# Reshaping a minibinder against a Phytophthora RxLR effector

The binder covered a largely helical face of an RxLR effector protein from Phytophthora, where nonpolar and aromatic side chains lay among lysines, arginines and polar groups. A 65-residue minibinder, it rested mainly its second helix on this surface. All structures and binding outcomes here were computed from models of the complex, not measured.

Target sequence: MSSIYRVFLLAVFTLLCGFSNAADSRGRLLRVVDSTEERGGGFPSYLKESFMRWRIDSKIKSWVRKQRTDEYVLSRLGLSALTGKELVNAPKYSHFQDFKVGMWLKEEASTTSVFNTLGLNNVADGALTKADGFGTYAKYVMTLGENAHNYDISKWKELFGGGSLELLKIKRQLLTAVKRNQLEINLMLG

Starting binder: MSERSKEERERAAERLYQRYIAEVRAIESIPDGVISPERRRALIKLATLDFAEGMIEIEIAEDEQ

Folding the sequences together gives this model.
């Protein structure tokens, strides 16, 4: 896997998702792809991170299957005492986001309903991408786009359509970023 | 927006969907020995994202009327 692909993927995520959440993803992605120096010191950190990623993904799938509450999941992640910016900036918050996305996928929630559930309909137009819930919304939209082949045209319109002109343009930007990333993956596989 | 404009957009959405389905069928018809399962999935994901992007573009055009 080339270093150019890894740099491109990081740049796309940084531009789309803002710096706080993307920095965590950027750091782990860079270490997974370019970690030769870590191999000389003991157990390679990229292997440990890949195993930990697999384990947490498995737990999240189980919590979704069992329909666990938000409170239960926050407790299991060690996040129960955090609120506001402390919560959304915590390193493990992305796992809670993945849980919420998994729950909405199982419910087949529309992107408009998720937008409203996250309170983003109350956010001023210029502040939307900086709101606490935006990162979670973006993950859901991008995940639906990656799985859209599972739906016919009428179901796709129900799930993905709707919203204000600003929201439609944001959804387009999210899908374009996912498409650019997928194009790079396809080139690497090719 | 006139009824003709709405009908034209619905036809555009249907053409986009049929193109997408034809592309997926073409990718699925490639024998496993010609491409890996991983590459097949990646091609389908790209086609799906092209479709999803196109559907949003059609809806944006409707709202900008």
């Amino acid at each position: 896997m080339s270093s150019i692909y890894r740099v491109f993927l990081l740049a796309v995520f940084t531009l789309l998702c803002g710096f706080s959440n993307a920095a965590d993803s950027r750091g782990r992605l860079l270490r997974v792809v370019d970690s030769t120096e870590e191999r000389g010191g003991g157990f390679p950190s990229y292997l440990k991170e890949s195993f930990m990623r697999w384990r947490i993904d498995s737990k999240i799938k189980s919590w979704v299957r069992k329909q666990r509450t938000d409170e239960y999941v926050l407790s299991r992640l060690g996040l129960s005492a955090l609120t506001g910016k402390e919560l959304v900036n915590a390193p493990k918050y992305s796992h809670f986001q993945d849980f919420k996305v998994g729950m909405w996928l199982k419910e087949e929630a529309s992107t408009t309903s998720v937008f409203n559930t996250l309170g983003l309909n109350n956010v001023a137009d210029g502040a939307l991408t900086k709101a606490d819930g935006f990162g979670t919304y973006a993950k859901y939209v991008m995940t639906l786009g990656e799985n859209a082949h599972n739906y016919d045209i009428s179901k796709w319109k129900e799930l993905f359509g709707g919203g204000s002109l600003e929201l439609l343009k944001i959804k387009r930007q999210l899908l374009t970023a996912v498409k650019r990333n997928q194009l790079e993956i396809n080139l690497m596989l090719g | 927006m006139s009824e003709r404009s709405k009908e034209e957009r619905e036809r555009a959405a249907e053409r986009l969907y049929q193109r997408y389905i034809a592309e997926v069928r073409a990718i699925e018809s490639i024998p496993d020995g010609v491409i890996s399962p991983e590459r097949r999935r990646a091609l389908i994901k790209l086609a799906t994202l092209d479709f999803a992007e196109g559907m949003i573009e059609i809806e944006i055009a409707e709202d900008e009327q």

At each step, a script changed the best binder so far, called the current lead, and the variant was compared with it.

## Step 1

The binder received V to K at position 34 and I to Y at position 56. V34, in a loop, had no steady target contact, while I56 lay against the target's F160, L168, K171, R172 and L175. With these changes, the binder appeared in the model to bind more tightly, and it became the current lead.

Y56 kept those neighbors, reached the target's W156 and hydrogen-bonded to the F160 backbone. A ring with a hydroxyl probably suited this pocket. K34 made no steady contact, though its share of the gain was not isolated.

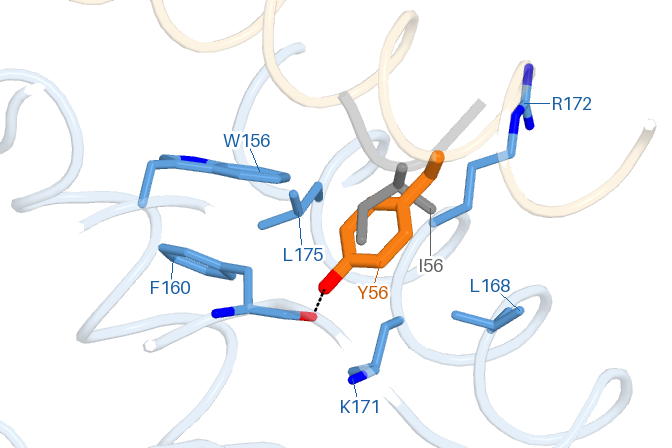
I to Y at position 56 among W156, F160, L168, K171, R172 and L175, with the old side chain gray, the new one orange and target residues blue. Each close-up shows one of several predicted models, with close polar atoms joined by dashes; the text goes by what most predictions agree on, which may be fewer bonds.

## Step 2

Next came E to H at position 53 and E to M at position 57. E53 had a hydrogen bond to the target's T176 and a salt bridge to K179; E57 had a salt bridge to R172. The variant performed far worse than the current lead in the prediction and was dropped.

No reliable binding pose emerged. Removing acids that faced positive target residues was a plausible cause.

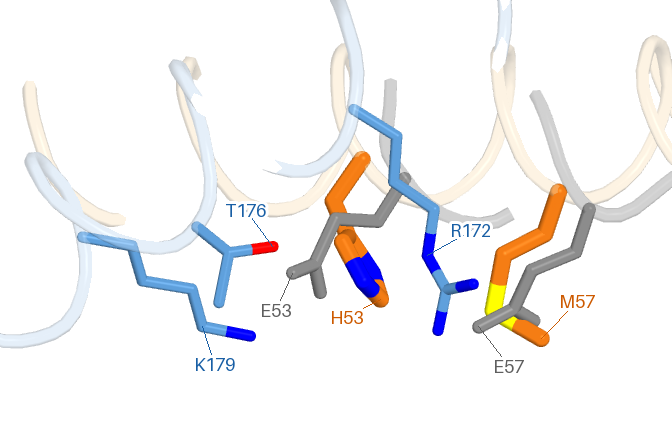
E to H at position 53 and E to M at position 57, near the target's R172, T176 and K179.

## Step 3

The changes were Y to W at position 17 and L to Y at position 43. Y17 rested on the target's I153, and L43 only grazed N186. Together they greatly weakened predicted binding, so the lead stood.

W17 spread across the target's Y151, D152 and I153, while Y43 still only grazed N186. The binder's R39 lost its hydrogen bond to the N186 backbone, and K45 left H149. The added bulk may have disturbed the fit.

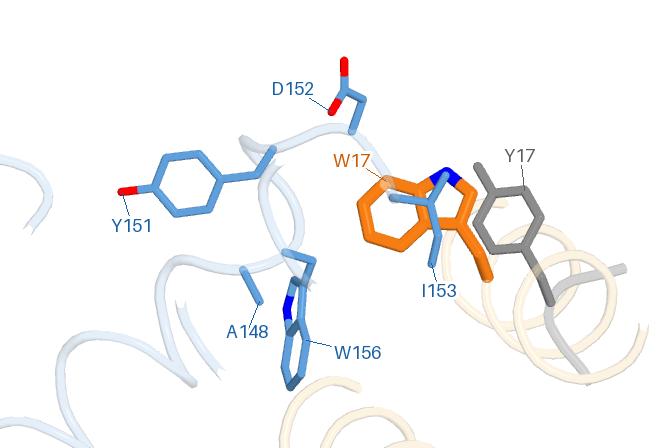
Y to W at position 17, near the target's Y151, D152 and I153.

## Step 4

This step combined F to L at position 51 with A to M at position 52, which touched the target's I153 and W156, respectively. In silico, affinity was on par with the current lead, which was retained.

L51 touched W156 instead, and M52 reached the target's A148, W156, F160 and L175. There was apparently room for methionine, but the pair brought no net benefit.

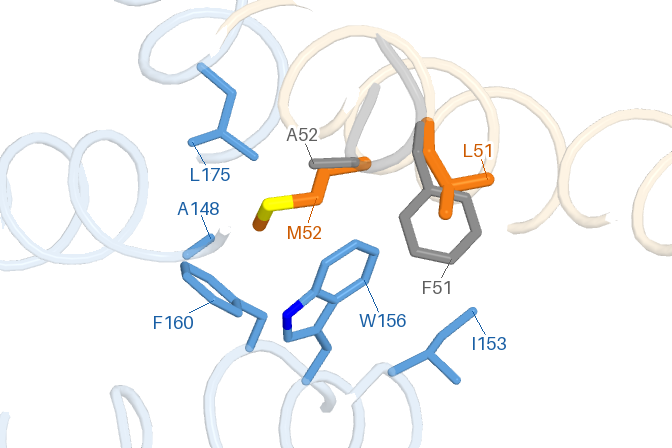
F to L at position 51 and A to M at position 52, near the target's A148, I153, W156, F160 and L175.

## Step 5

The only change was Y to H at position 17, where the tyrosine leaned on the target's I153. This binder was predicted to hold the target more tightly and became the current lead.

H17 just brushed the target's I153 and S154, but the binder's Y20 now met I153, F51 reached W156, and E59 hydrogen-bonded to the G162 backbone. A smaller ring may have let its neighbors settle, consistent with the setback when tryptophan was included in step 3.

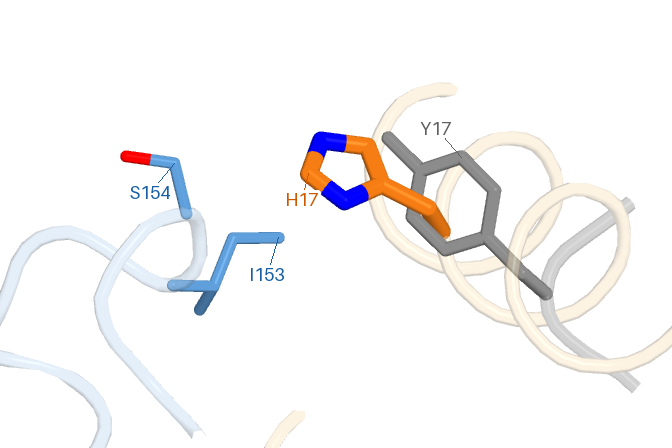
Y to H at position 17, beside the target's I153 and S154.

## Step 6

The binder received K to H at position 45, where lysine lay against the target's H149 and Q182. The modeled complex suggested much looser binding, and the change was discarded.

H45 kept both neighbors and added a hydrogen bond to Q182, but the binder's A42 lost its backbone bond to N186 and L49 left Q182. Lysine's flexibility or charge may have mattered more than the added bond.

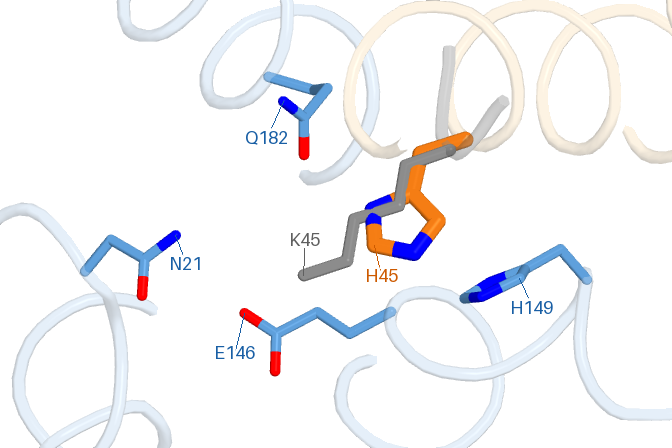
K to H at position 45, near the target's E146, H149 and Q182.

## Step 7

Here the changes were R to Q at position 39 and D to L at position 63. R39 skimmed the target's L189 and G190, and D63 touched L165. With this pair, the modeled binder appeared to bind far less tightly, leaving the lead in place.

Q39 hydrogen-bonded to the L189 backbone and L63 stayed on L165, while the binder's L49 left Q182. These contacts did not explain so large a decline.

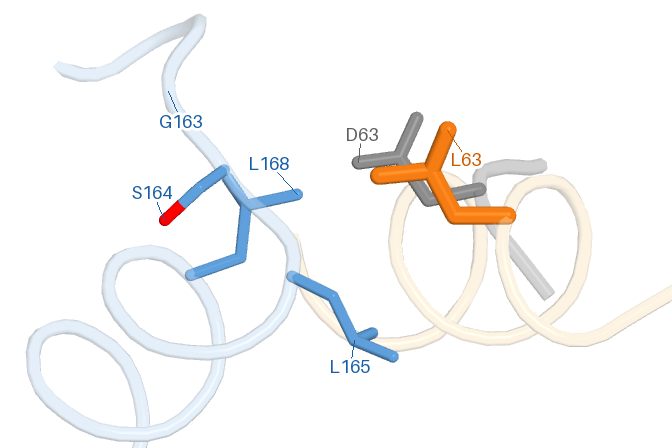
D to L at position 63, near the target's L165 and L168.

## Step 8

This variant paired I to V at position 35 with K to H at position 45. I35, in a loop, had no steady target contact; K45 touched the target's H149 and Q182. It performed far worse than the current lead in the calculation and was set aside.

V35 also stayed clear. H45 hydrogen-bonded to the target's Q182 and the backbones of G145 and E146. Given step 6, histidine was the likely liability despite those bonds.

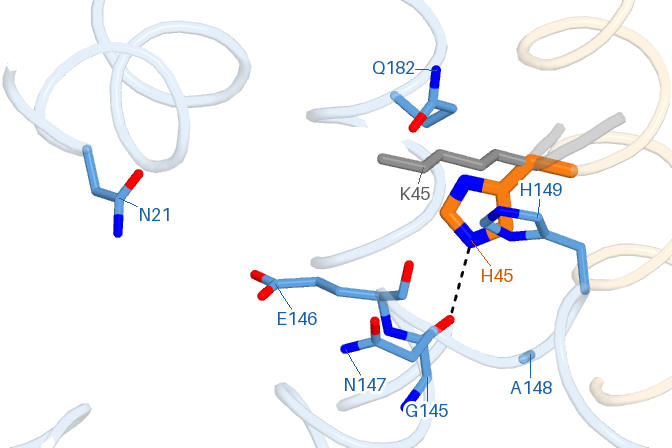
K to H at position 45, near the target's G145, E146, H149 and Q182.

## Step 9

The changes were Y to V at position 56 and D to L at position 63. Y56 filled the target's pocket around W156 and F160, and D63 touched L165. The pair weakened predicted binding and was not kept.

V56 reached only the target's L168 and R172, losing the F160 backbone bond, while L63 touched L165 and L168. An underfilled pocket was a likely cause, although L63 had also accompanied the decline in step 7.

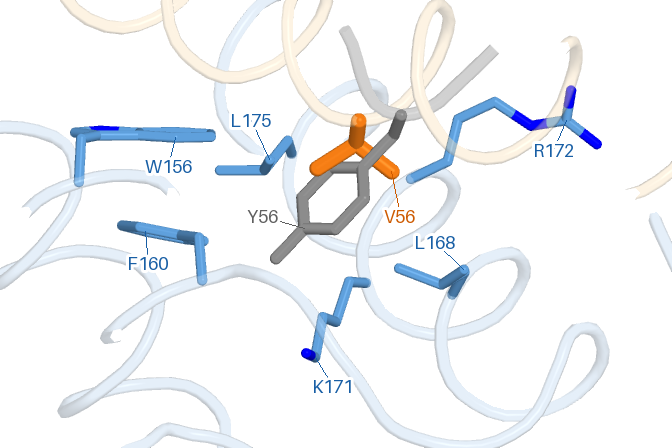
Y to V at position 56, among the target's W156, F160, L168, K171, R172 and L175.

## Step 10

The single change was E to D at position 57, where glutamate formed a salt bridge with the target's R172. Computed affinity was level with that of the current lead, which stayed.

D57 preserved the bridge, and the binder's E53 also paired with R172. Charge seemed to matter more here than length.

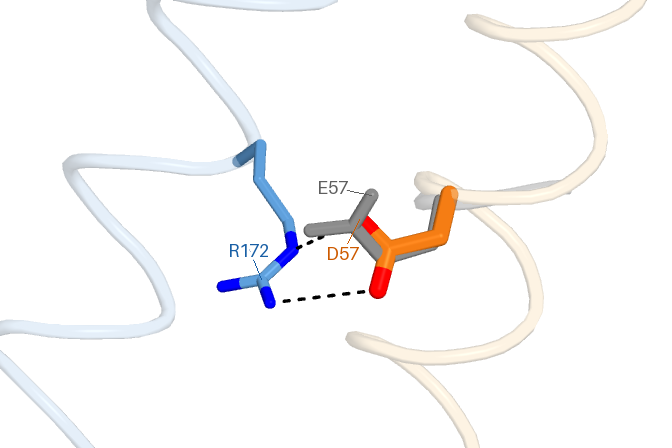
E to D at position 57, beside the target's R172.

## Step 11

Next were R to Q at position 41 and F to L at position 51. R41 had no steady target contact, while F51 lay on the target's I153 and W156. This binder was expected to bind more loosely and was dropped.

Q41 grazed the target's H149 and L51 kept the same neighbors, but the binder's Y56 lost W156. Packing may have suffered, though leucine had been tolerated alongside M52 in step 4, so the cause remained uncertain.

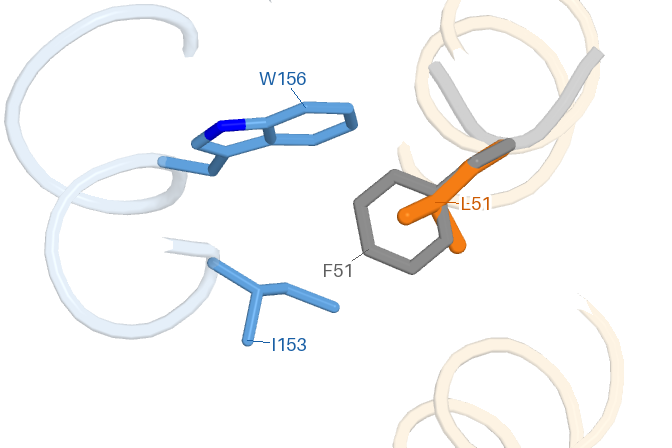
F to L at position 51, beside the target's I153 and W156.

## Step 12

The binder received Y to L at position 20, where tyrosine rested on the target's I153. The model pointed to looser binding, so Y20 stayed.

L20 touched the target's H149 instead. The binder's K45 lost H149, L49 lost G145 and A52 lost W156, suggesting that the tyrosine had helped seat the second helix.

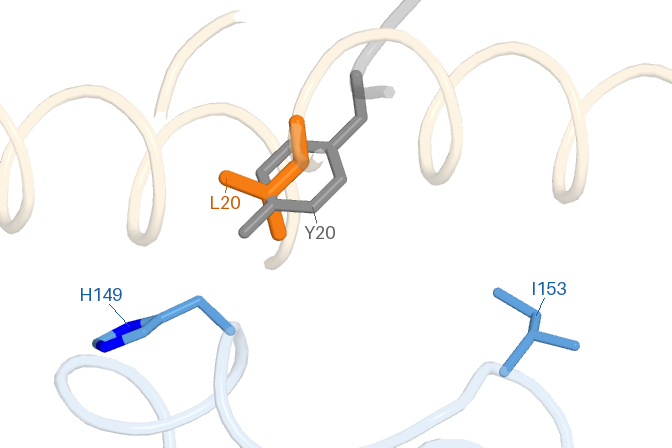
Y to L at position 20, near the target's H149 and I153.

## Step 13

The change was E to K at position 38, where glutamate touched the target's L189. With it, the binder appeared in the prediction to bind far less tightly, and the lead was unchanged.

K38 still touched L189, so contacts offered no explanation. Repulsion from the target's nearby R28 and R31 was one possibility.

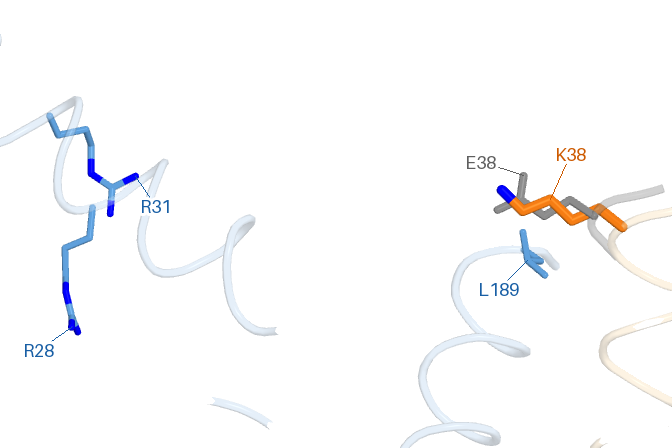
E to K at position 38, with the target's R28, R31 and L189.

## Step 14

This step joined E to Y at position 57 with I to Q at position 60. E57 paired with the target's R172, and I60 nestled among L165, L168, K169 and R172. The variant's predicted performance fell far below the current lead's, and it was discarded.

The model found no dependable pose. Losing the acid, putting a polar amide on a nonpolar patch, or both could have been responsible.

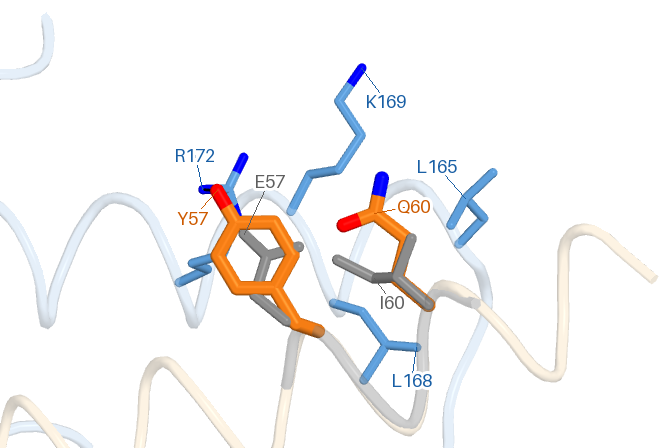
E to Y at position 57 and I to Q at position 60, near the target's L165, L168, K169 and R172.

## Step 15

The changes were A to S at position 42 and D to E at position 63. The A42 backbone hydrogen-bonded to the target's N186, and D63 touched L165. The pair strengthened predicted binding, giving a new current lead.

S42 hydrogen-bonded to the target's Q182 and N186, and E63 reached L168 as well as L165. A small hydroxyl between amides and a longer reach toward the leucines could each have helped.

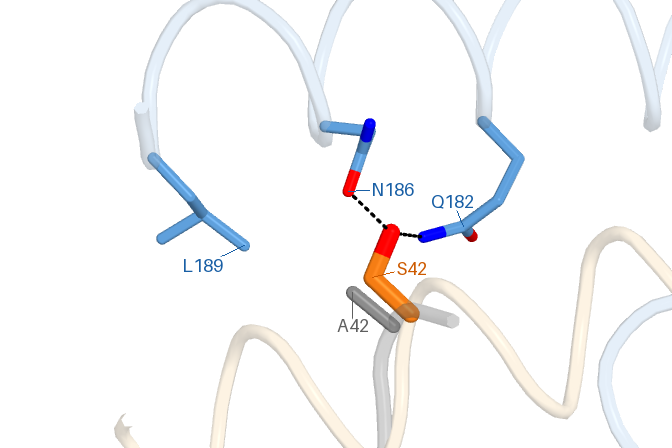
A to S at position 42, near the target's Q182, N186 and L189.

## Step 16

Next came E to K at position 59 and I to M at position 60. E59 touched the target's G161 and L168 and hydrogen-bonded to the G162 backbone; I60 sat among L165, L168, K169 and R172. In silico, affinity declined, and the lead was retained.

The binder took a different pose, with K59 making no steady contact and M60 touching only L165. The original pair had probably anchored this end of the helix.

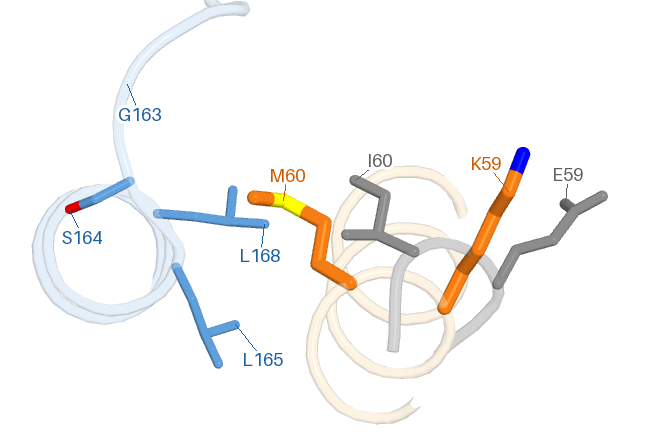
E to K at position 59 and I to M at position 60 near the target's L165 and L168, with the old binder laid onto the new pose.

## Step 17

The binder received R to I at position 41 and Y to K at position 56. R41 made no steady target contact, whereas Y56 occupied the target's pocket around W156 and F160. This variant was predicted to bind much more loosely and was dropped.

No trustworthy pose was obtained. Lysine probably suited a nonpolar pocket bordered by K171 and R172 poorly, though I41 could also have contributed.

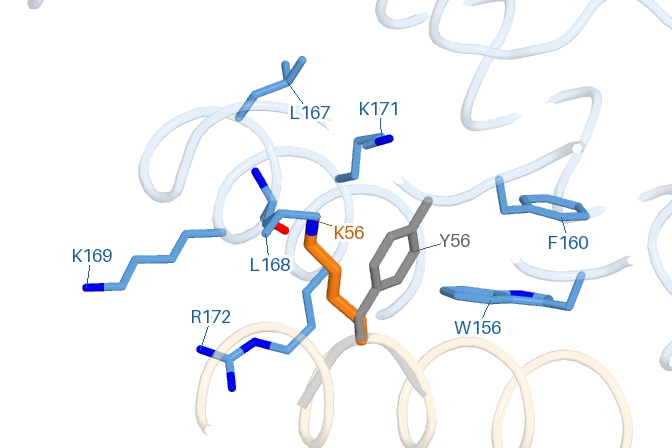
Y to K at position 56 near the target's W156, F160, L168, K171 and R172, with the variant laid onto the earlier pose.

## Step 18

The changes were D to N at position 50 and E to D at position 57. D50 formed a salt bridge with the target's K179, and E57 by now only brushed R172. The modeled complex suggested essentially unchanged binding, so the lead stayed.

N50 hydrogen-bonded to K179, while D57 and the binder's E53 both formed salt bridges with R172. These may have offset the lost charge.

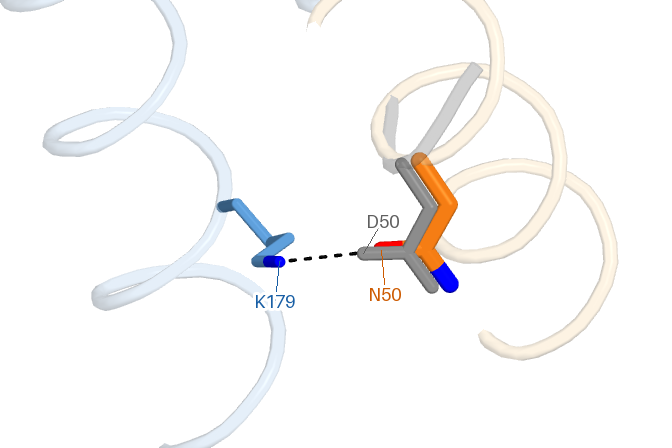
D to N at position 50, beside the target's K179.

## What the predictions favored

The best design came from step 15 and was predicted to bind far better than the start, with a confidently modeled interface. It carried H17, K34, S42, Y56 and E63.

Final binder: MSERSKEERERAAERLHQRYIAEVRAIESIPDGKISPERRRSLIKLATLDFAEGMYEIEIAEEEQ

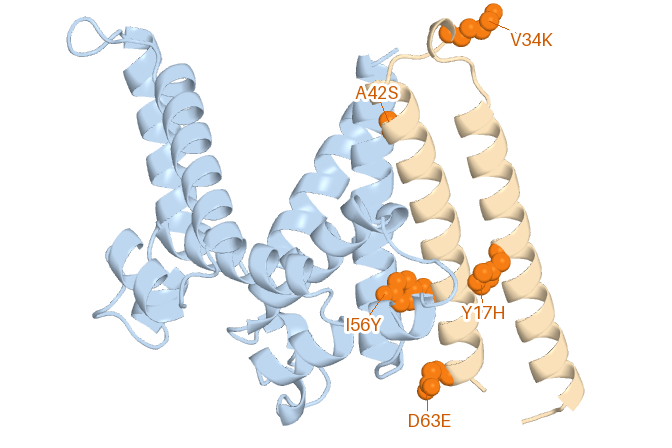
The final complex, with the target pale blue, the binder pale orange and side chains differing from the start as orange spheres.

At the core, the predictions favored tyrosine at binder position 56, filling the pocket by the target's W156 and F160, and isoleucine at 60 against L165 and L168. The binder's L46, L49 and M55 added nonpolar packing but were never varied. Near the target's I153, the preferred arrangement was histidine at 17 with aromatic Y20 and F51.

Around that core, the models favored acids at binder positions 53 and 57, facing the target's K179 and R172, and glutamates at 38, 59 and 63. They also favored lysine at 45 and serine at 42, near the target's Q182, while position 50 tolerated an amide alongside D57. Several of these preferences rested on paired changes.

The clearest things to avoid were histidine at 45, lysine at 38 and leucine at 20. Variants that put valine or lysine at 56, enlarged 17, replaced I60, or removed the acid at 57 or 63 also fared worse in the predictions, always in company with another change.